# Minibinder mutations against a Desulfonatronum GTD-binding domain protein

The target was a GTD-binding domain-containing protein from Desulfonatronum.

Target sequence: MNHQEQENAESRSESEAIAALEVEIQEFAAQKQACAARVKELMFSEDTAAGIVHAKEIFMLQQDKLRLQVEMDCRRNKINRIRKFGLANELQNSPPQPDHP

Starting minibinder: LKRIKKIVKYLFNQLKSKIPEFRNIPYDKLKELFYNLAKKYVKENDPELYDEFSDDLFDTLAEYMYYAVRAYLRNGGELIFEFDD

Structure prediction before any mutation:
């Protein structure tokens, strides 16, 4: 009966790993949304006739949005691999975590 | 992100001669154009990468291309973003 307990523990561990990745996705999404809000502020405050333009800061924010979306996609794809192939397979294929405790 | 910057640079350079024509195209239509071009380019040239990209990534890339075009038009043809790290 250790097999059933091991399967339950693996399912709990997979759920915890997926939940942690989903929290990271939410954090990146919030950061992307903040960048989008800042872009709107900068665009609204532009005045071409007065020479007030924010093109460089808008570009930097758009690059940040792109980076953040890449980070979210990476986490989403990791979740998909865990759900399809299991957590043990993903741990073998993942780079070492920076935090070893 | 490096491969994504290459995609943006390639697509921008392919569209460079047409950028003045984009001045009259509304934001939503121009973004939709860039979205579809990016998806087509990646699907044709790197189908494995295409399968890894979310639609939200293509949407974000399309918006980035829109602001690149807007900056090009405002600066008289001078680019103000960096592709290399």
């Amino acid at each position: 009966m250790n097999h059933q307990e091991q399967e339950n523990a693996e399912s709990r561990s997979e759920s915890e790993a997926i939940a942690a990745l989903e929290v990271e996705i939410q954090e990146f999404a919030a950061q992307k949304q903040a960048c989008a809000a800042r872009v709107k502020e900068l665009m609204f405050s532009e005045d071409t006739a007065a020479g007030i333009v924010h093109a460089k800061e808008i570009f930097m924010l758009q690059q940040d949005k792109l980076r953040l979306q890449v980070e979210m996609d990476c986490r989403r794809n990791k979740i998909n691999r865990i759900r399809k192939f299991g957590l043990a397979n993903e741990l073998q294929n993942s780079p070492p975590q920076p935090d070893h405790p | 992100l490096k491969r994504i910057k290459k995609i943006v640079k390639y697509l921008f350079n392919q569209l460079k001669s047409k950028i003045p024509e984009f001045r009259n195209i509304p934001y939503d239509k121009l973004k939709e154009l860039f979205y579809n071009l990016a998806k087509k380019y990646v699907k044709e040239n790197d189908p494995e990468l295409y399968d890894e990209f979310s639609d939200d990534l293509f949407d974000t890339l399309a918006e980035y291309m829109y602001y690149a075009v807007r900056a090009y038009l405002r600066n008289g043809g001078e680019l103000i973003f960096e592709f290399d790290d």

All structures and outcomes here were computed from predicted interfaces, not measured.

## Helix 4 and its neighbours

Step 1 made E52D and A71R in the binder. Glu52 had a backbone hydrogen bond to target Asn77, and Ala71 lay against target Phe59. Predicted binding was about the same, so the starting design remained the current lead. Both contacts survived, as might be expected of a backbone bond and of an arginine stem long enough to reach an aromatic ring.

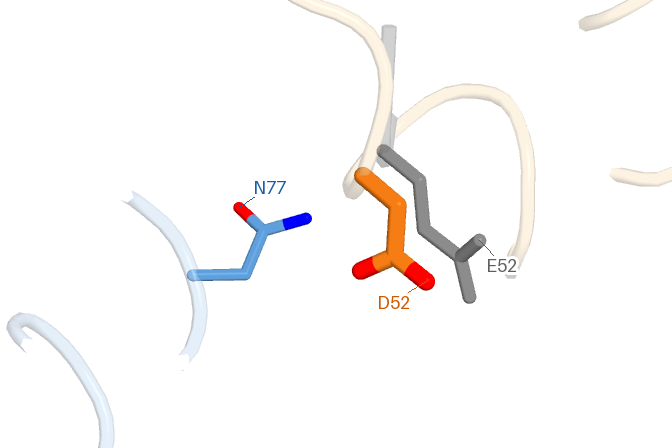
E52D beside target Asn77, with the old side chain gray, the new one orange and target residues blue. Each close-up shows one of several predicted models, with close polar atoms joined by dashes; some don't hold up in repeat predictions, and the text doesn't count them.

Step 2 paired S54F with E82T. Ser54 hydrogen-bonded to target Asp73 through backbone and side chain, while Glu82 grazed target Gln63. The variant ranked far lower and could not be placed reliably. Phenylalanine offers a carboxylate no hydroxyl, which may have mattered, though E82T could have contributed.

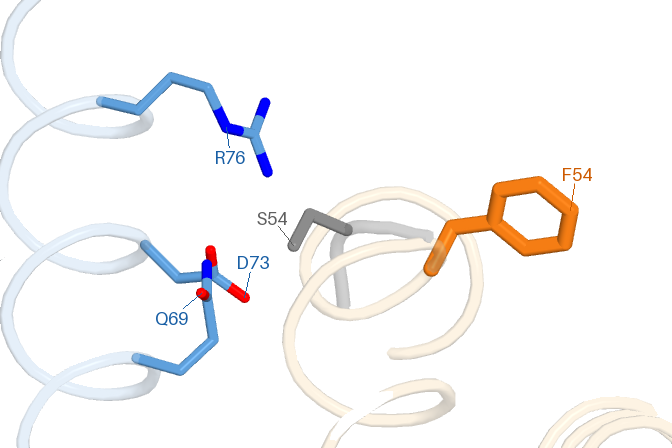
S54F laid onto the earlier pose, near target Gln69, Asp73 and Arg76.

In step 3, T60D and A68M replaced a threonine that hydrogen-bonded to target Lys32 and touched Lys65 and Leu66, and an alanine against target Phe59. The ranking hardly moved. Asp60 formed a salt bridge with Lys32 and Met68 kept the Phe59 contact, but binder Glu63 lost its bridge to Lys65, perhaps an even trade.

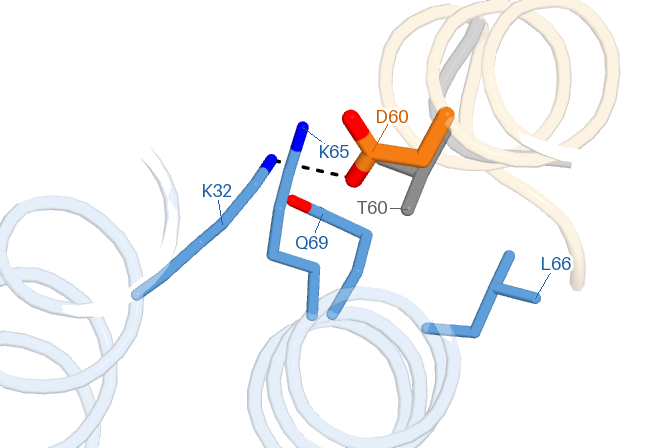
T60D among target Lys32, Lys65, Leu66 and Gln69.

Step 4 combined L57I, E63I and A68Y. Leu57 rested on target Gln69, Val70 and Asp73, Glu63 paired with target Lys65, and Ala68 met target Phe59. The variant scored far below the current lead, with no dependable binding geometry. Two β-branched residues and a bulky ring may have been too much for one helix.

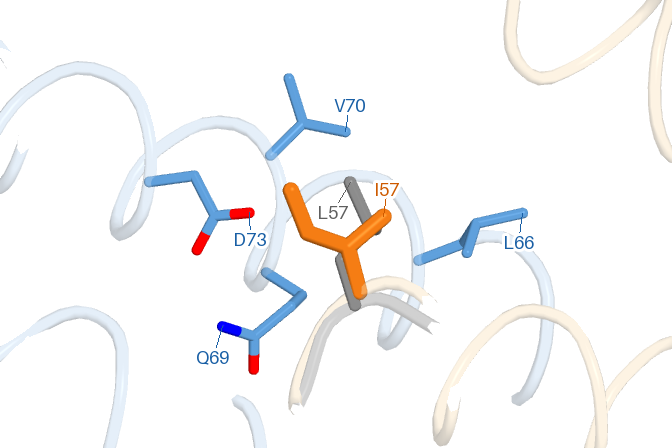
L57I superposed on the earlier pose, with target Leu66, Gln69, Val70 and Asp73.

Step 5 tried E52Q, L57P and F81A, at residues that touched, respectively, target Asn77, the patch around Val70, and Phe59. Predicted affinity was much lower, and the complex was uncertain. Proline can distort a helix and alanine removes an aromatic surface, so either might have been responsible.

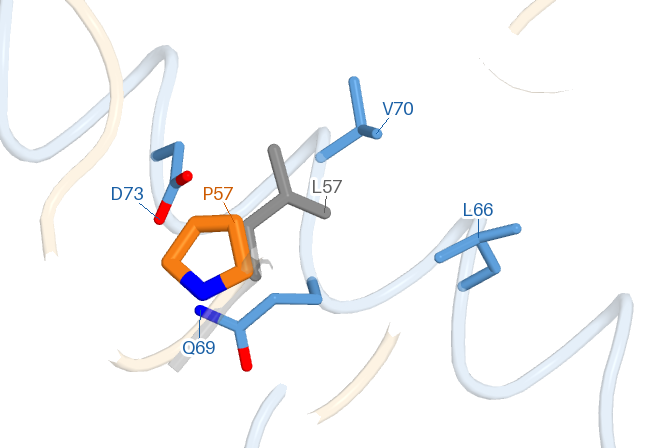
L57P placed in the earlier pose, facing target Leu66, Gln69, Val70 and Asp73.

Step 6 introduced Y64V and Y67N. Tyr64 covered target Phe59, Gln62, Gln63 and Leu66 and hydrogen-bonded to Gln63; Tyr67 covered Met43, Ile58, Phe59 and Gln62. The modelled interaction was essentially unchanged. Val64 reached only Gln62, and Asn67 only Ile58 and Gln62. The contacts do not explain why so much lost packing cost so little.

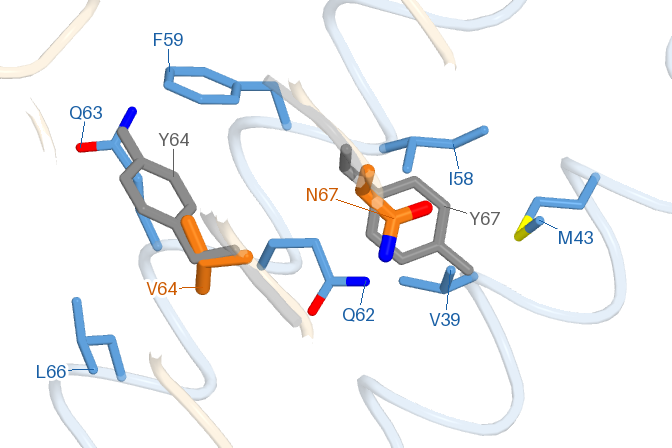
Y64V and Y67N with target Val39, Met43, Ile58, Phe59, Gln62, Gln63 and Leu66.

Step 7 brought T60Y, I80V and E82N together. Thr60 sat by target Lys32, Lys65 and Leu66, Ile80 lay on target Ala55 and Phe59, and Glu82 brushed target Gln63. The design ranked far lower, without a trustworthy pose. Tyrosine may not fit where threonine and aspartate did, although it was not tested alone.

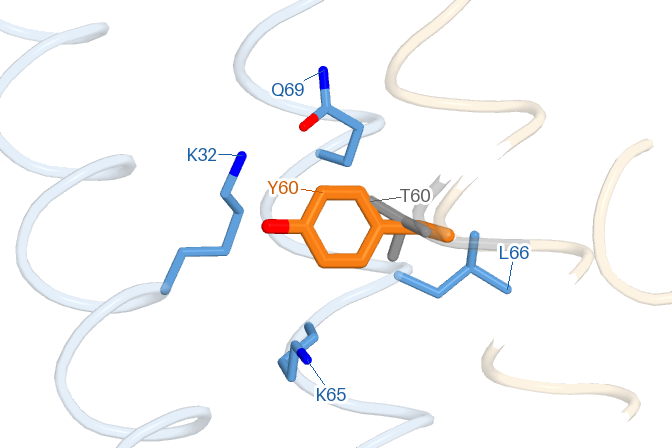
T60Y near target Lys32, Lys65, Leu66 and Gln69.

Step 8 made E52R, L61D and E63N, altering the backbone partner of target Asn77, a leucine just reaching target Leu66, and the salt-bridge partner of target Lys65. Predicted binding was far weaker, and no convincing complex emerged. Since Leu61 contributed little contact, a charge there may have disturbed the binder's own packing.

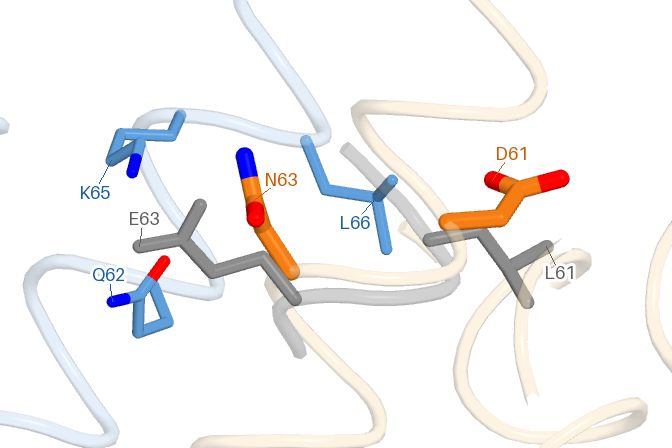
L61D and E63N laid onto the earlier pose, beside target Gln62, Lys65 and Leu66.

Step 9 tested F53Y and S54T. Phe53 skimmed target Asp73 and Arg76, and Ser54 hydrogen-bonded to Asp73. The variant scored level with the starting design, which stayed the current lead. Thr54 preserved the hydrogen bonds and added packing on Asp73, while Tyr53 remained marginal. A small hydroxyl side chain seemed to suit position 54.

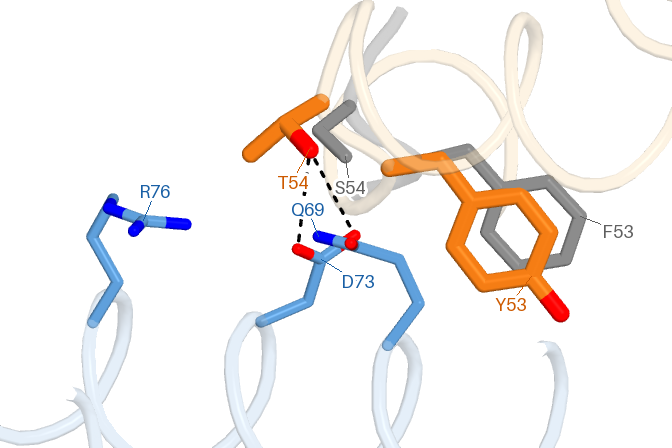
F53Y and S54T alongside target Gln69, Asp73 and Arg76.

## The N-terminus and position 52

Step 10 combined L1V, E52F and L61I. Leu1 lay on target Leu66 and Arg67, Glu52 held target Asn77 through its backbone, and Leu61 only brushed Leu66. Predicted affinity was higher, and this design became the current lead.

Val1 packed against target Arg67 and Val70 and made backbone hydrogen bonds with Asp99 and His100 in the target's C-terminal tail. Phe52 kept the Asn77 bond and spread over Asp73, Cys74, Asn77 and Pro98, while Ile61 stayed peripheral. Binder Arg3 and Leu49 also met Pro98. Aromatic rings stack well on proline, and engaging the tail probably helped, but no mutation could be credited alone.

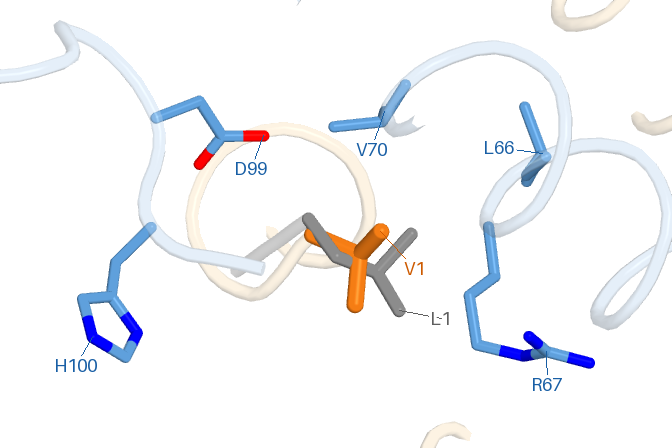
L1V with target Leu66, Arg67, Val70, Asp99 and His100.

Step 11 applied V1I, F52R and R70Q to that design. Val1 and Phe52 held the target's tail and adjoining helix, and Arg70 formed a salt bridge with target Glu46. The modelled interaction got much weaker. Ile1 touched only Leu66 and Arg67, Arg52 retained just the backbone bond, and Gln70 had no lasting partner. Binder Arg3 and Leu49 left Pro98 too, suggesting that the tail contacts depended on one another.

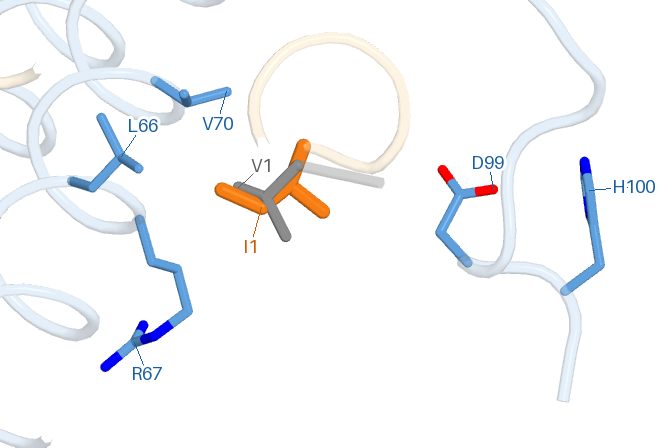
V1I beside target Leu66, Arg67, Val70, Asp99 and His100.

## Position 54 and the later turns of helix 4

Step 12 made S54Y and R74S. Ser54 bonded to target Asp73, while Arg74 had a salt bridge to target Glu46 and a hydrogen bond to Thr48. The pair scored far below the current lead. Tyr54 packed on Asp73 and Arg76 and bonded to target Asn80, but lost the side-chain bond to Asp73; Ser74 made no persistent contact. The new packing apparently could not replace the polar interactions.

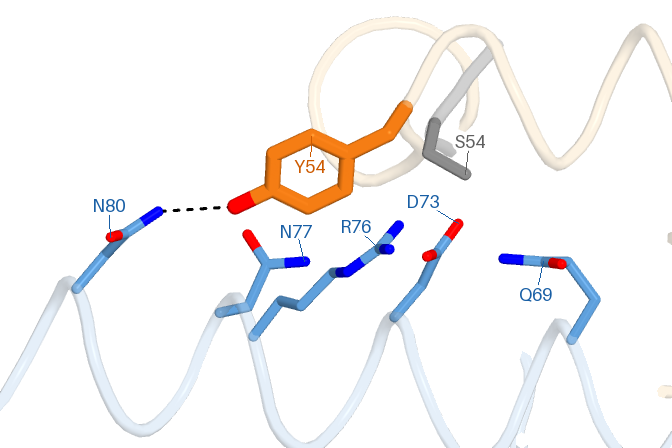
S54Y among target Gln69, Asp73, Arg76, Asn77 and Asn80.

Step 13 tried E48N, R70K and R74F. Glu48 had no regular partner, whereas both arginines paired with target Glu46. Predicted binding was weaker. Asn48 and Lys70 held nothing steadily, and Phe74 settled on target Thr48 and Val53. Leaving Glu46 unpaired was a likely cost, and Val1 also lost its bond to target His100.

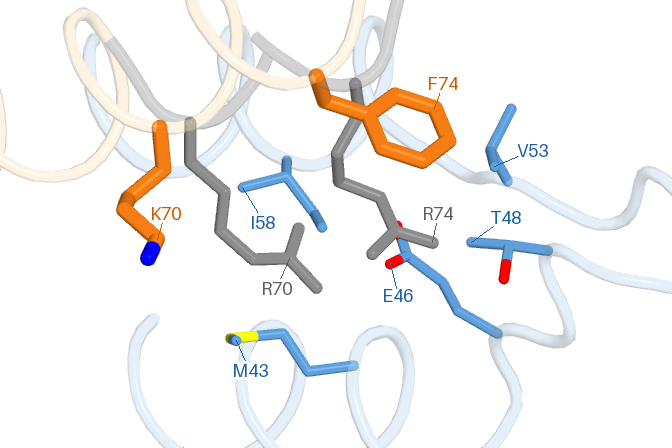
R70K and R74F with target Met43, Glu46, Thr48, Val53 and Ile58.

In step 14 the mutations were Y64L and N75H. Tyr64 lay across target Phe59, Gln62, Gln63 and Leu66, bonding to Gln63, and Asn75 had no consistent contact. The variant ranked higher and took over as the current lead.

Leu64 still packed on Phe59, Gln62 and Gln63, and His75 reached target Val53. Binder Ile4 and Phe53 gained contacts with target Asp99, although Arg70 released Glu46. As in step 6, the tyrosine hydroxyl looked dispensable. The gain may have come from leucine's fit, histidine's added surface, or both.

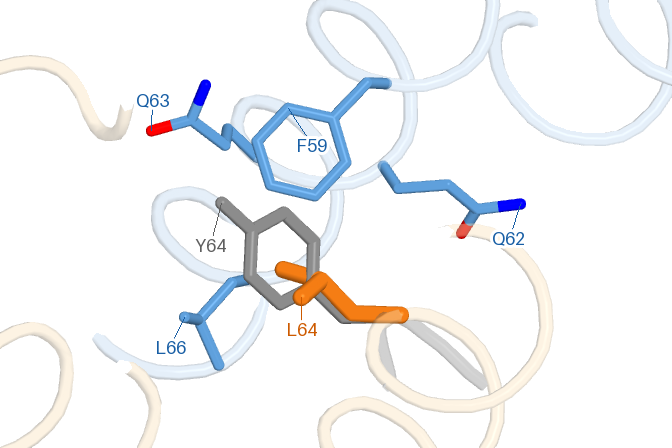
Y64L against target Phe59, Gln62, Gln63 and Leu66.

Step 15 introduced K16L and G77I, at positions with no sustained target contact. Predicted affinity stayed about level, and neither was kept. Leu16 remained unengaged and Ile77 just reached target Ala55. Binder Arg70 replaced Arg74 as the partner of Glu46, hinting that either arginine could serve.

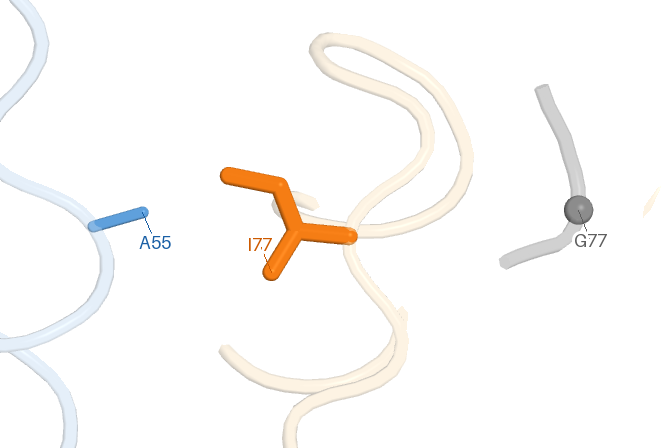
G77I near target Ala55, with the old binder laid onto the new pose.

## Around target Gln63 and Leu66

Step 16 paired V1L with L57A. Val1 now touched target Leu66, Arg67, Val70 and Pro101 and bonded to Asp99 and His100; Leu57 rested on target Leu66 and Gln69. The modelled interaction weakened. Leu1 kept only Arg67, Ala57 made glancing contacts, and binder Lys2 and Arg3 lost hydrogen bonds to the tail. Leucine may have fitted the terminus less well, while alanine was probably too short.

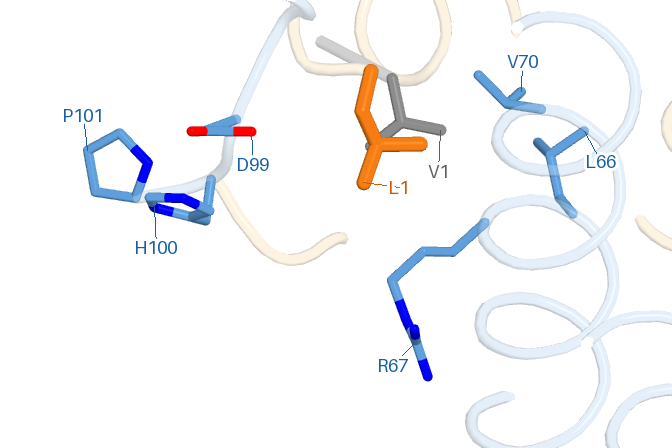
V1L with target Leu66, Arg67, Val70, Asp99, His100 and Pro101.

Step 17 again replaced those residues with V1L and L57A, and added E63D, where Glu63 was only grazing target Gln62 and Lys65. This too scored below the current lead. Asp63 formed a salt bridge with Lys65 and Leu1 kept a bond to Asp99, but that apparently did not offset the thinner packing and loosened tail.

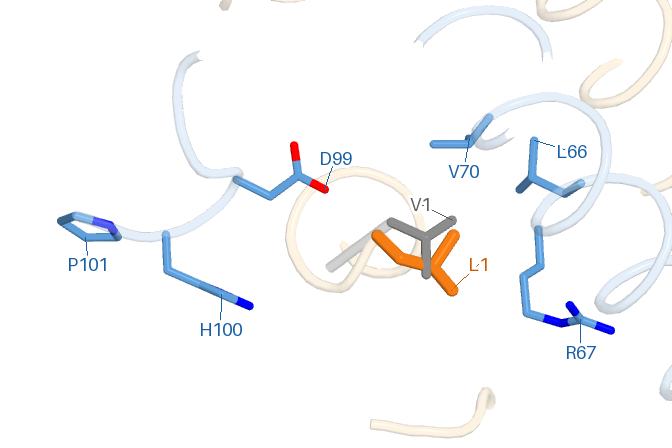
V1L in this variant, near target Leu66, Arg67, Val70 and Asp99 to Pro101.

Step 18 combined E48D with E63D. Glu48 lightly touched target Pro98, and Glu63 skirted target Gln62 and Lys65. Predicted binding was little changed, so the current lead stood. Asp48 lost contact, while Asp63 again bridged to Lys65. That bridge had come and gone without tracking the outcome, so it probably added little.

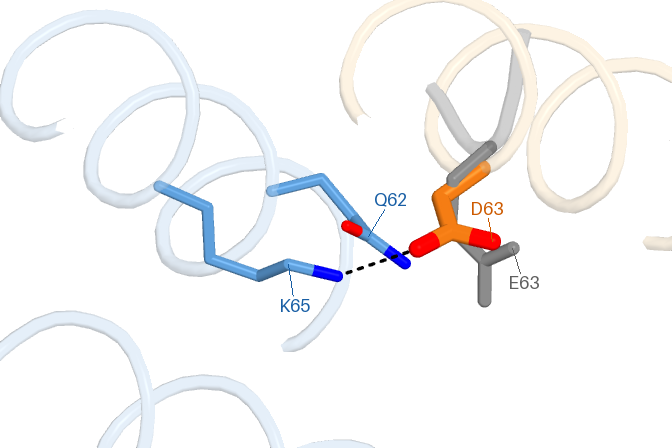
E63D beside target Gln62 and Lys65.

Step 19 made I61Y and E82Q. Ile61 sat at the edge of target Leu66, and Glu82 had a backbone hydrogen bond to target Gln63. The variant ranked lower. Tyr61 gained no real contact, Gln82 lost the bond, and binder Val1 slipped from Val70, His100 and Pro101. The larger ring may have displaced the N-terminus, though the two mutations were not separated.

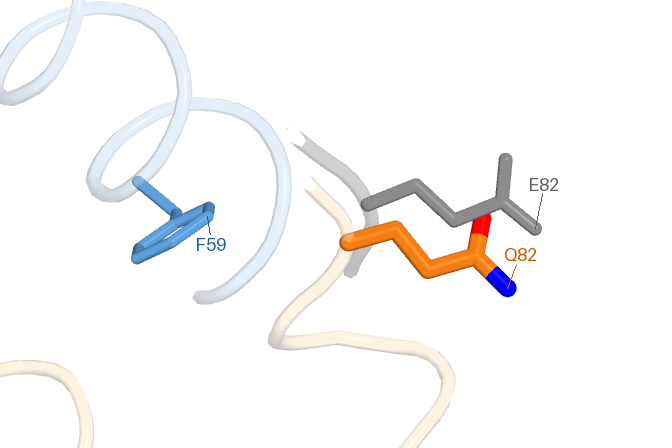
E82Q near target Phe59.

## What the target favors

The best design came from step 14 and carried L1V, E52F, L61I, Y64L and N75H. It ranked far higher than the start, with a confidently predicted interface.

Final sequence: VKRIKKIVKYLFNQLKSKIPEFRNIPYDKLKELFYNLAKKYVKENDPELYDFFSDDLFDTIAELMYYAVRAYLRHGGELIFEFDD

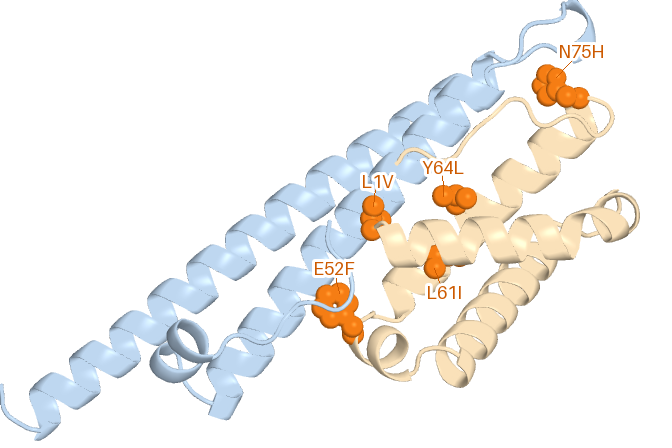
The final complex, target pale blue and binder pale orange, with side chains that differ from the start as orange spheres.

The predictions favor a binder that covers the target's helical face from Phe59 to Asn77 and also holds its tail. Binder Val1 and the backbone of residues 1–4 engaged the tail around Asp99, while Phe52 linked Cys74 and Asn77 to Pro98. Along the helix, the preferred pattern was serine or threonine at 54 for target Asp73, leucine at 57 for Leu66 and Gln69, and a small polar or acidic residue at 60 for Lys32. Leu64, Phe81 and Phe83 shared target Phe59, with Tyr67 nearby, though that tyrosine seemed replaceable. At the far end, the models favor an arginine at 70 or 74 for target Glu46, with His75 beside Val53.

The predictions argue against aromatic rings at 54 or 60, shortening Leu57 or making it proline, charge or bulk at 61, larger residues at position 1, and leaving Glu46 without an arginine. These mutations all came in combinations, so each warning is an inference. Extra contacts alone did not ensure stronger predicted binding; both gains came with closer engagement of the target's tail.